Target, a response regulatory domain-containing protein from Alphaproteobacteria: MTELCRVLYVDDDPDLRSMAELALGTVGGLAVTLCADGAQAPMLARVSQAQMVLLDVVMPGLDGPGTLAALRADDFTASLPVLFVTAKDTDAERAELLALGAVGVITKPLDLMGMAAQVKAIWAGLPGE

Starting binder, a nanobody (VHH): EVQLVESGGGTVQPGGSLRLSCEVSGTISRVLFTGWDRQAPGKQRELVATILSDGTIFYADSVKGRFAISRDKDKNTVYLEMNNLKPEDTAVYYCDVLYLDEDTGVYERSWGQGTQVTVSS

Predicted starting complex, target first:
């Protein structure tokens, strides 16, 4: 089983990007690449060799669903697991995001101490090699 | 439909220079990136240089300082200036683009047939 080491975090909010780096990087030991603009996510995922993308749902310009569609269109990123990050935690919202092809959903506010363990657990549960 | 036509490849000695061109035809909008990949014999395809939608430019570490990417929006052409070429730069170079096709509403990635660059010593 390949261990999770590198993630891309996509969110237009600089405070959330800083919090994600603390939670995933400092606390979680992951190499975190931060992305402020969904349109840049496919290339940043490739150049950083990200293994998983955490993707905010609501962003100006290219939103989370649009960013996922762009990732799927590029063969270098088309198979990357995507976790949506959302403030909306209804059964309907979760089902919609999973139907788009996400492997999971993380609810805001970001859990500084627990987020990395949650992400790693989702990674470990993905269909393997 | 978008089509990409590369030109400018060839054989040069170490330390030489080449300029690659890529003409992009068709109506495209919402370009997320355009740039150049390369593939050497027996190796995986790798990124060389790319221009993102906001004008941000990335270079692979192996070419940084020697290669320069640019775009002429009026001619819909992407260039790669390659200076101080080394034998390890020998590869087929591909121009590519990731864009939204507004007629279909689908993101697509397209690339050309490639152009050979050979640096012989």
């Amino acid at each position: 089983m390949t261990e999770l080491c590198r993630v891309l975090y996509v969110d237009d909010d600089p405070d959330l990007r800083s919090m994600a780096e603390l939670a995933l990087g400092t606390v979680g030991g992951l190499a975190v690449t931060l992305c402020a603009d969904g349109a840049q996510a496919p290339m940043l995922a490739r150049v950083s060799q990200a293994q998983m993308v955490l993707l905010d749902v609501v962003m100006p310009g290219l939103d989370g669903p649009g960013t996922l569609a762009a990732l799927r269109a590029d063969d270098f990123t088309a198979s990357l697991p995507v976790l949506f990050v959302t403030a909306k935690d209804t059964d309907a919202e979760r089902a919609e995001l999973l139907a788009l092809g996400a492997v999971g959903v993380i609810t805001k506010p970001l859990d500084l101490m627990g987020m990395a363990a949650q992400v790693k657990a989702i990674w470990a549960g993905l269909p393997g090699e | 439909e978008v089509q990409l036509v590369e030109s400018g490849g060839g054989t040069v000695q170490p330390g030489g220079s080449l300029r690659l061109s890529c003409e992009v035809s068709g109506t495209i909008s919402r370009v997320l990136f355009t740039g150049w990949d390369r593939q050497a014999p027996g190796k995986q395809r790798e990124l060389v240089a790319t221009i993102l939608s906001d004008g941000t430019i990335f270079y692979a570490d192996s070419v940084k300082g020697r290669f320069a990417i640019s775009r002429d929006k009026d001619k819909n052409t992407v260039y790669l200036e390659m200076n101080n070429l080394k034998p390890e730069d020998t590869a087929v170079y591909y121009c590519d683009v990731l864009y939204l096709d507004e007629d279909t509403g689908v993101y697509e990635r397209s690339w050309g047939q490639g152009t050979q660059v050979t640096v012989s010593s």

The site spans two helical stretches of the target, Ala39 to Val47 and Gly66 to Ala73, together with the loop residues Leu62, Asp74, Asp75 and Phe76. Much of it is nonpolar, with Met43 surrounded by the binder's Phe33, Leu47, Thr50, Leu52 and Phe58. The binder's Asp37 forms a salt bridge with the target's Arg46. Numbering runs sequentially along each chain and follows no antibody scheme.

Nothing here has been made or tested, so every structure and every effect on binding is a computed prediction. Each mutant is compared with the parent, meaning the best design so far.

## Mutant 1: position 102

Problem: Could you say whether Glu102 to Arg, in the binder's CDR3, is a favourable change for binding the target?

Solution: Yes, it is predicted to be favourable, and this mutant becomes the parent. The substitution turns a negative charge into a positive one, but neither side chain keeps a steady contact with the target, so the contacts do not explain the gain.

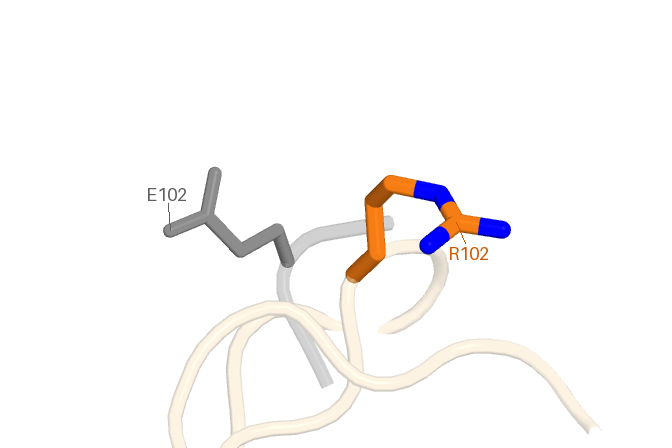
Glu102 to Arg, with the old side chain in gray and the new one in orange; target residues are blue in these close-ups, though none is near enough to appear here. These views use one predicted model apiece and draw its polar contacts as dashes; the description keeps to bonds found in a majority of the models.

## Mutant 2: position 32

Problem: Is the CDR1 mutant Leu32 to Pro a gain, a loss or neutral for binding?

Solution: A large predicted loss, and the parent stays. Leu32 rests against the target's Ala39, whereas the proline mutant cannot be placed on the target with any confidence. Proline is shorter and restricts the backbone, so it may both remove a nonpolar contact and distort the loop.

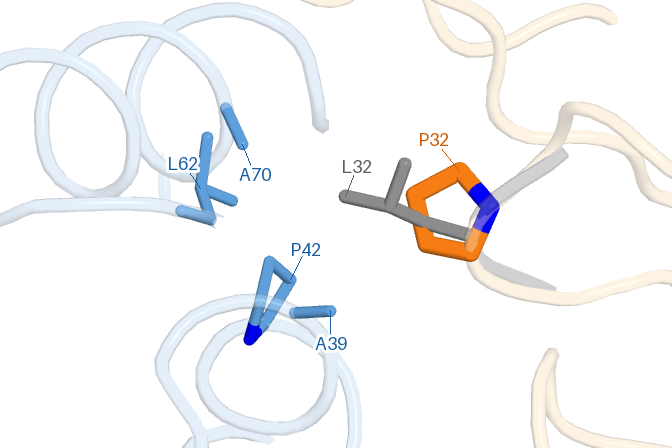
Leu32 to Pro, laid onto the parent's pose, beside the target's Ala39, Pro42, Leu62 and Ala70.

## Mutant 3: position 107

Problem: Should we worry that Tyr107 to Phe, in CDR3, might wreck binding?

Solution: No, it is expected to enhance binding, and Phe107 is carried forward. Both rings lie against the target's Leu62, Ala69 and Ala70. None of those side chains can hydrogen bond with a hydroxyl, so removing it probably spares the cost of shielding a polar group from water while preserving the packing.

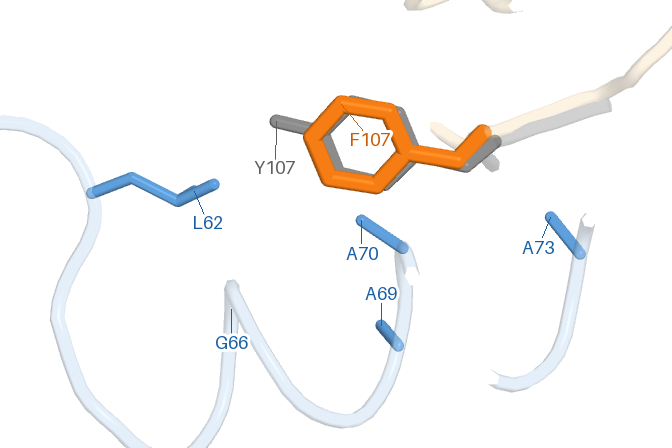
Tyr107 to Phe, with the target's Leu62, Gly66, Ala69, Ala70 and Ala73.

## Mutant 4: position 32

Problem: Would Leu32 to Ala, in CDR1, be a favourable change?

Solution: No, it is predicted to be strongly unfavourable, and we keep the parent. Alanine still touches the target's Ala39, but the binder shifts. Its Asp54 loses a hydrogen bond to the target's Gln40, and its Leu98 leaves Pro42 and Ala73.

New contacts appear, from the binder's Leu52 to Leu44, Ser53 to Gln40 and Phe107 to Ala39, yet they evidently do not compensate. Leucine's bulk may help set how the whole binder sits.

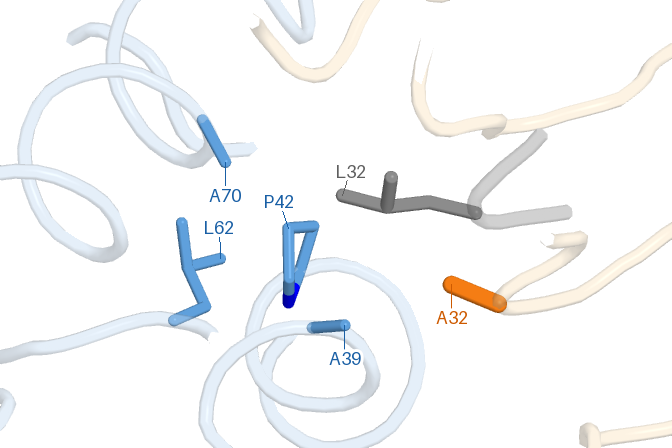
Leu32 to Ala, with the target's Ala39, Pro42, Leu62 and Ala70.

## Mutant 5: position 107

Problem: How would you label Phe107 to Met in CDR3: gain, loss or neutral?

Solution: Loss, by the prediction, so Phe107 remains. Methionine reaches the same target residues, Leu62, Ala69 and Ala70. The difference probably lies in the quality of the fit: a flexible chain gives up more freedom on binding than a ring does, and offers a narrower face to this patch.

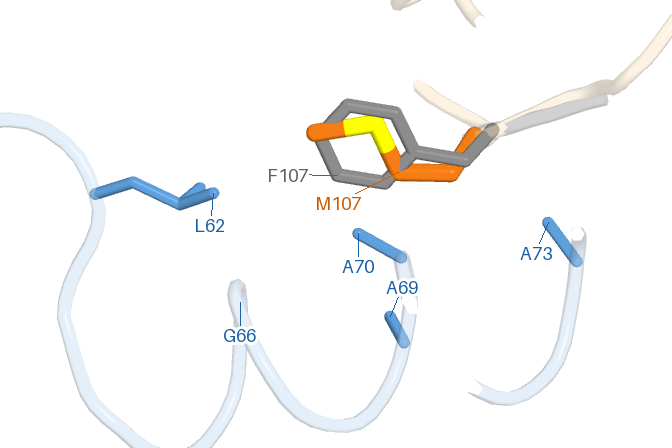
Phe107 to Met, with the target's Leu62, Gly66, Ala69, Ala70 and Ala73.

## Mutant 6: positions 33 and 98

Problem: Is there reason to fear for binding if we combine Phe33 to Tyr in CDR1 with Leu98 to Arg in CDR3?

Solution: Yes, binding is predicted to worsen sharply, and neither substitution is kept. In the parent, Phe33 meets the target's Met43, while Leu98 nestles against Pro42, Ala73 and Asp74. The mutant yields no dependable binding arrangement, leaving no new contacts to read. A long, charged arginine may fit poorly in leucine's partly nonpolar niche, but this pair cannot tell us which substitution is responsible.

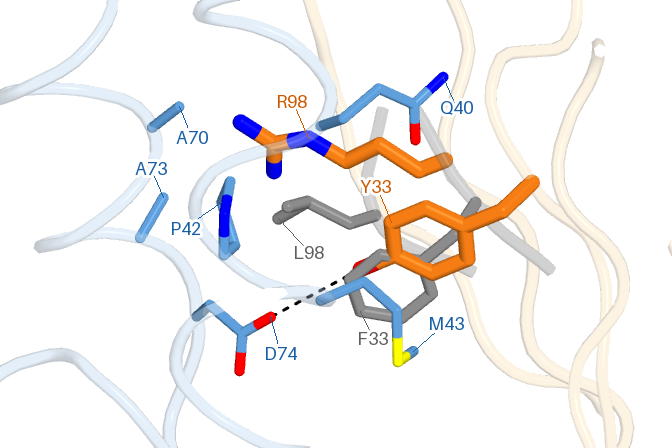
Leu98 to Arg and Phe33 to Tyr, with the target's Gln40, Pro42, Met43, Ala70, Ala73 and Asp74.

## Mutant 7: positions 32 and 106

Problem: Could you say whether Leu32 to Ala, joined by Val106 to Arg in CDR3, favours binding?

Solution: No, the pair is computed to be very unfavourable, and the parent stands. Position 106 has no lasting contact with the target as either valine or arginine. Ala32 still meets the target's Ala39, but the binder shifts again, and Asp54 and Leu98 lose the same contacts as in mutant 4.

The binder's Phe33, Arg45 and Leu52 pick up Pro42, Phe76 and Leu44, respectively. Since Ala32 alone produces a large loss, it probably accounts for this one, and Arg106 offers no rescue.

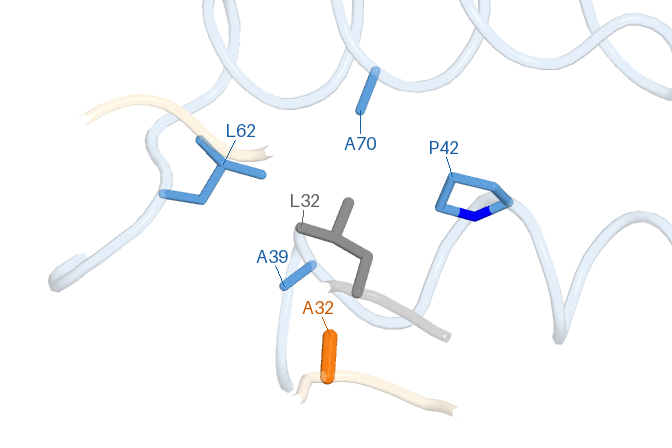
Leu32 to Ala in this double mutant, with the target's Ala39, Pro42, Leu62 and Ala70.

## Mutant 8: positions 54 and 107

Problem: Is Asp54 to Gln in CDR2, together with Phe107 to Met, a gain, a loss or neutral?

Solution: A large modelled loss, so both are set aside. Met107 again keeps the target's Leu62, Ala69 and Ala70 as neighbours. The binder's Asp54 hydrogen bonds to Gln40, but the longer glutamine bonds to the target's Asp37 instead. Met107 alone costs less than this pair, which suggests that Gln54 adds harm, perhaps by abandoning Gln40.

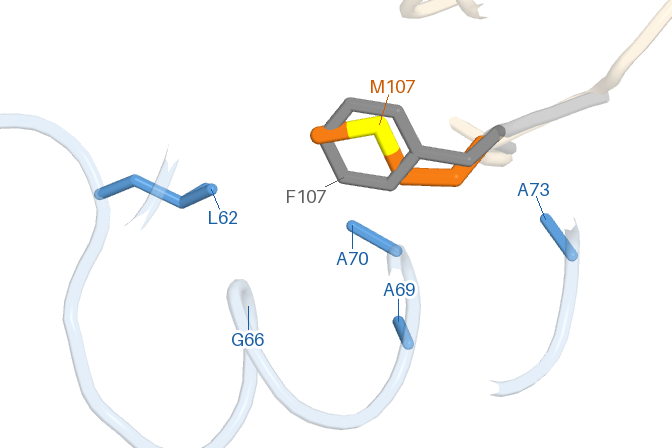
Phe107 to Met in this double mutant, with the target's Leu62, Gly66, Ala69, Ala70 and Ala73.

## Mutant 9: position 107

Problem: Should Phe107 to Ile, in CDR3, make us nervous about binding?

Solution: Yes, binding is expected to weaken, and the parent is retained. Isoleucine keeps the target's Leu62 and Ala70 but trades Ala69 for Ala73. With both methionine and isoleucine falling short of phenylalanine, being nonpolar seems insufficient here; the patch appears to prefer a flat ring.

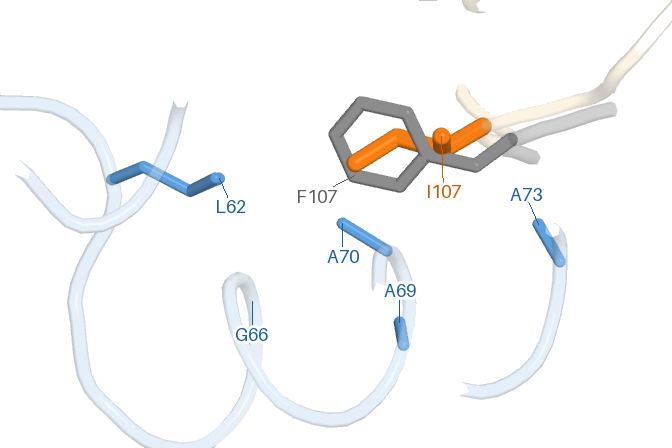
Phe107 to Ile, with the target's Leu62, Gly66, Ala69, Ala70 and Ala73.

## Mutant 10: position 52

Problem: Is Leu52 to Ala, in CDR2, a favourable change for binding?

Solution: No, the prediction is unfavourable, and Leu52 stays. Leucine spans the target's Gln40 and Met43, while alanine reaches only Met43. The binder's Leu47 also loses touch with Met43, although its Phe33 gains Pro42. Trimming the side chain probably loosens the nonpolar enclosure around the methionine.

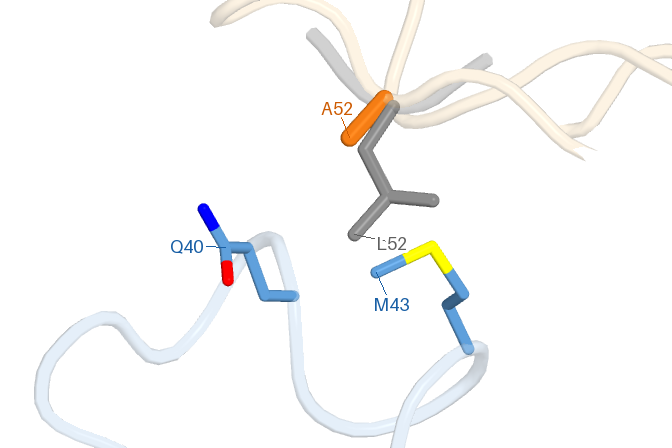
Leu52 to Ala, with the target's Gln40 and Met43.

## Mutant 11: position 98

Problem: Which label fits Leu98 to Val in CDR3: gain, loss or neutral?

Solution: Loss, and a large one in the prediction, so the parent is unchanged. Leucine contacts the target's Pro42, Ala73 and Asp74, whereas valine only grazes Asp74. The binder's Arg109 also stops resting against Asp74, while its Phe33 gains Pro42. Valine is just one carbon smaller, but it seems too short to bridge the two helical stretches.

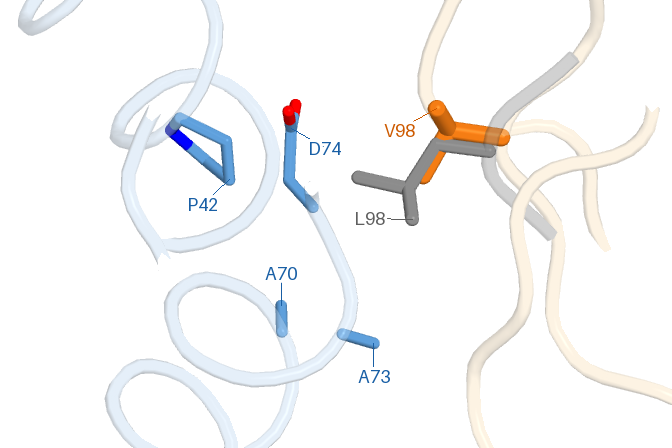
Leu98 to Val, with the target's Pro42, Ala70, Ala73 and Asp74.

## Mutant 12: positions 98 and 108

Problem: Might Leu98 to Tyr and Glu108 to Asp, both in CDR3, wreck binding?

Solution: Yes, binding is predicted to become much worse, and neither is adopted. Tyr98 keeps the target's Ala73 and Asp74, adds Ala70 and hydrogen bonds to its backbone, but gives up Pro42. The binder's Glu108 only brushes Ala73, and Asp108 has no persistent contact. Elsewhere, its Phe107 loses Ala69 and its Phe33 gains Pro42.

The bulky tyrosine may disturb the neighbouring packing, though we cannot separate the two substitutions. A new hydrogen bond is no guarantee of a better design.

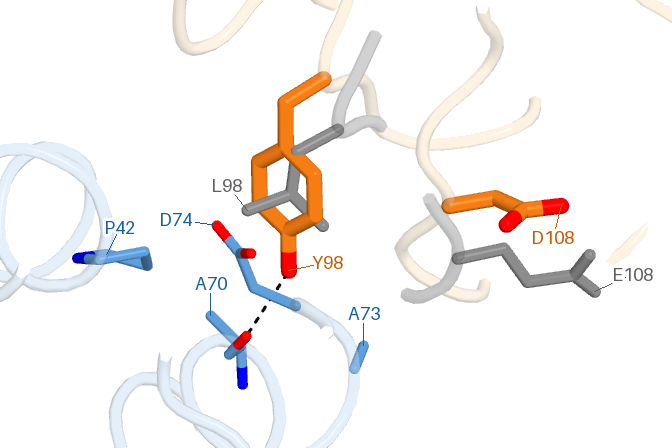
Leu98 to Tyr and Glu108 to Asp, with the target's Pro42, Ala70, Ala73 and Asp74.

## Mutant 13: position 32

Problem: Could you say whether Leu32 to Phe, in CDR1, is favourable?

Solution: No, it is modelled as highly unfavourable, and Leu32 remains. The ring leaves the target's Ala39 for Leu62 and Ala70, which the binder's Phe107 already covers, so the two rings may compete for space. Proline, alanine and phenylalanine all fare badly here, suggesting that leucine's particular size and shape matter.

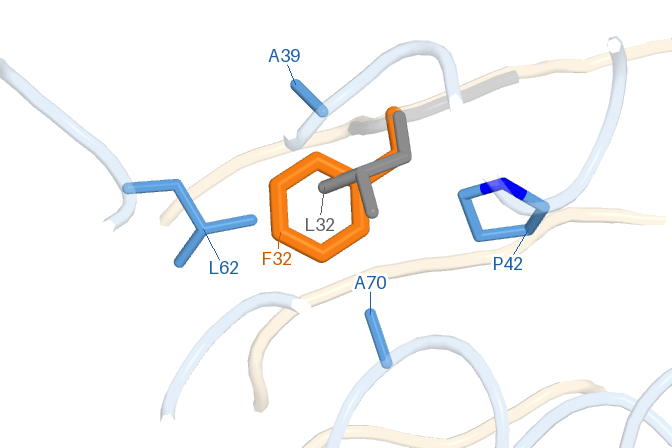
Leu32 to Phe, with the target's Ala39, Pro42, Leu62 and Ala70.

## Mutant 14: positions 33 and 54

Problem: Would you call Phe33 to Tyr in CDR1, with Asp54 to Ser in CDR2, a gain, a loss or neutral?

Solution: A predicted gain, and both substitutions enter the new parent. Tyr33 preserves the contact with the target's Met43 and also reaches Asp74, forming a hydrogen bond. Unlike the hydroxyl at position 107, this one has a partner. Ser54 keeps the hydrogen bond to Gln40 while shedding a negative charge, which may help near the target's Asp37.

Neither substitution is tried alone, so the credit belongs to the pair. Still, the tolerance of Tyr33 here points to Arg98 as the likelier trouble in mutant 6.

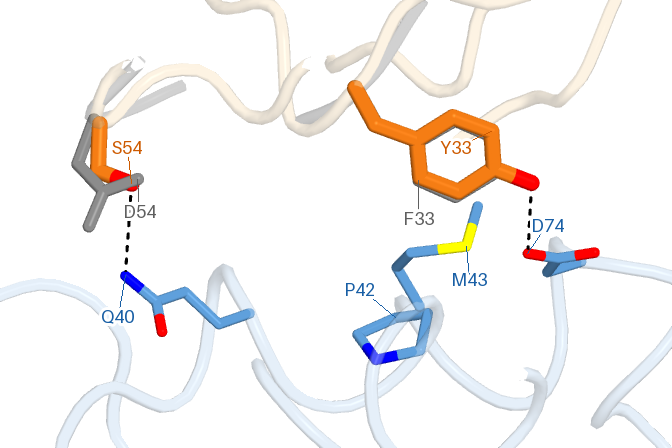
Phe33 to Tyr and Asp54 to Ser, with the target's Gln40, Pro42, Met43 and Asp74.

## Mutant 15: position 109

Problem: Should we be worried about what Arg109 to Gln, in CDR3, does to binding?

Solution: No, it is expected to improve binding, and we carry it forward. Arg109 forms salt bridges with the target's Asp74 and Asp75 and leans on Asp74 and Phe76, but it also lies near the positive Arg46. Neutral glutamine rests against Asp75 and hydrogen bonds to its backbone, and the binder's Trp111 gains a hydrogen bond to Asp75 too. Relief from repulsion, together with these new bonds, plausibly outweighs the lost salt bridges.

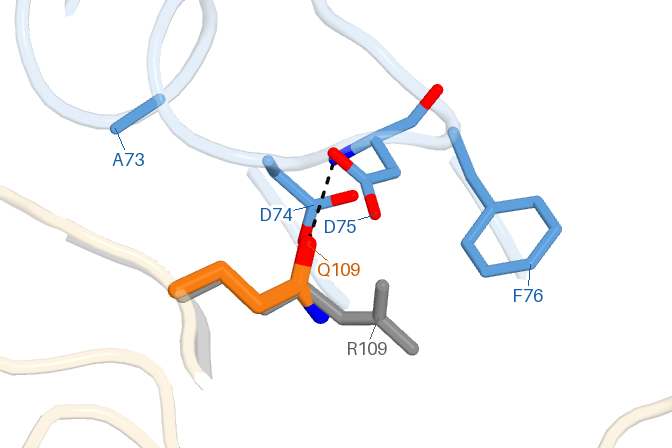
Arg109 to Gln, with the target's Ala73, Asp74, Asp75 and Phe76.

## What the target wants

Mutant 15 is the best design overall, carrying Phe33 to Tyr, Asp54 to Ser, Glu102 to Arg, Tyr107 to Phe and Arg109 to Gln. It is predicted to bind far better than the starting nanobody, with a confidently modelled interface.

Final binder: EVQLVESGGGTVQPGGSLRLSCEVSGTISRVLYTGWDRQAPGKQRELVATILSSGTIFYADSVKGRFAISRDKDKNTVYLEMNNLKPEDTAVYYCDVLYLDRDTGVFEQSWGQGTQVTVSS

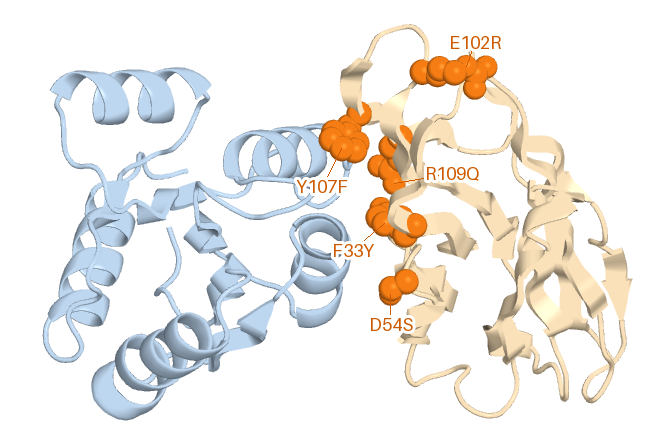
The final complex, with the target in pale blue, the binder in pale orange and the side chains that differ from the start as orange spheres.

The predictions favour closely fitted nonpolar side chains at the core of the binder's interface: Leu32 against Ala39, Leu52 across Gln40 and Met43, Leu98 between Pro42 and Ala73, and Phe107 over Leu62, Ala69 and Ala70. The binder's Leu47, Thr50 and Phe58 complete the surroundings of Met43, and its Asp37 pairs with Arg46, though these four positions go unvaried.

Around that core, the predictions favour neutral side chains that can hydrogen bond: Tyr33 to the target's Asp74 and Ser54 to Gln40, supported as a pair, and Gln109 to Asp75, alongside Trp111. Arg102 is also preferred, for reasons the contacts do not reveal.

They argue against shrinking the leucines at 32, 52 and 98, against proline or phenylalanine at 32, and against a hydroxyl or a non-aromatic side chain at 107. With less certainty, because each comes from a double mutant, they discourage arginine or tyrosine at 98 and glutamine at 54. At 109 they disfavour a positive charge beside the target's Arg46, even one that earns salt bridges.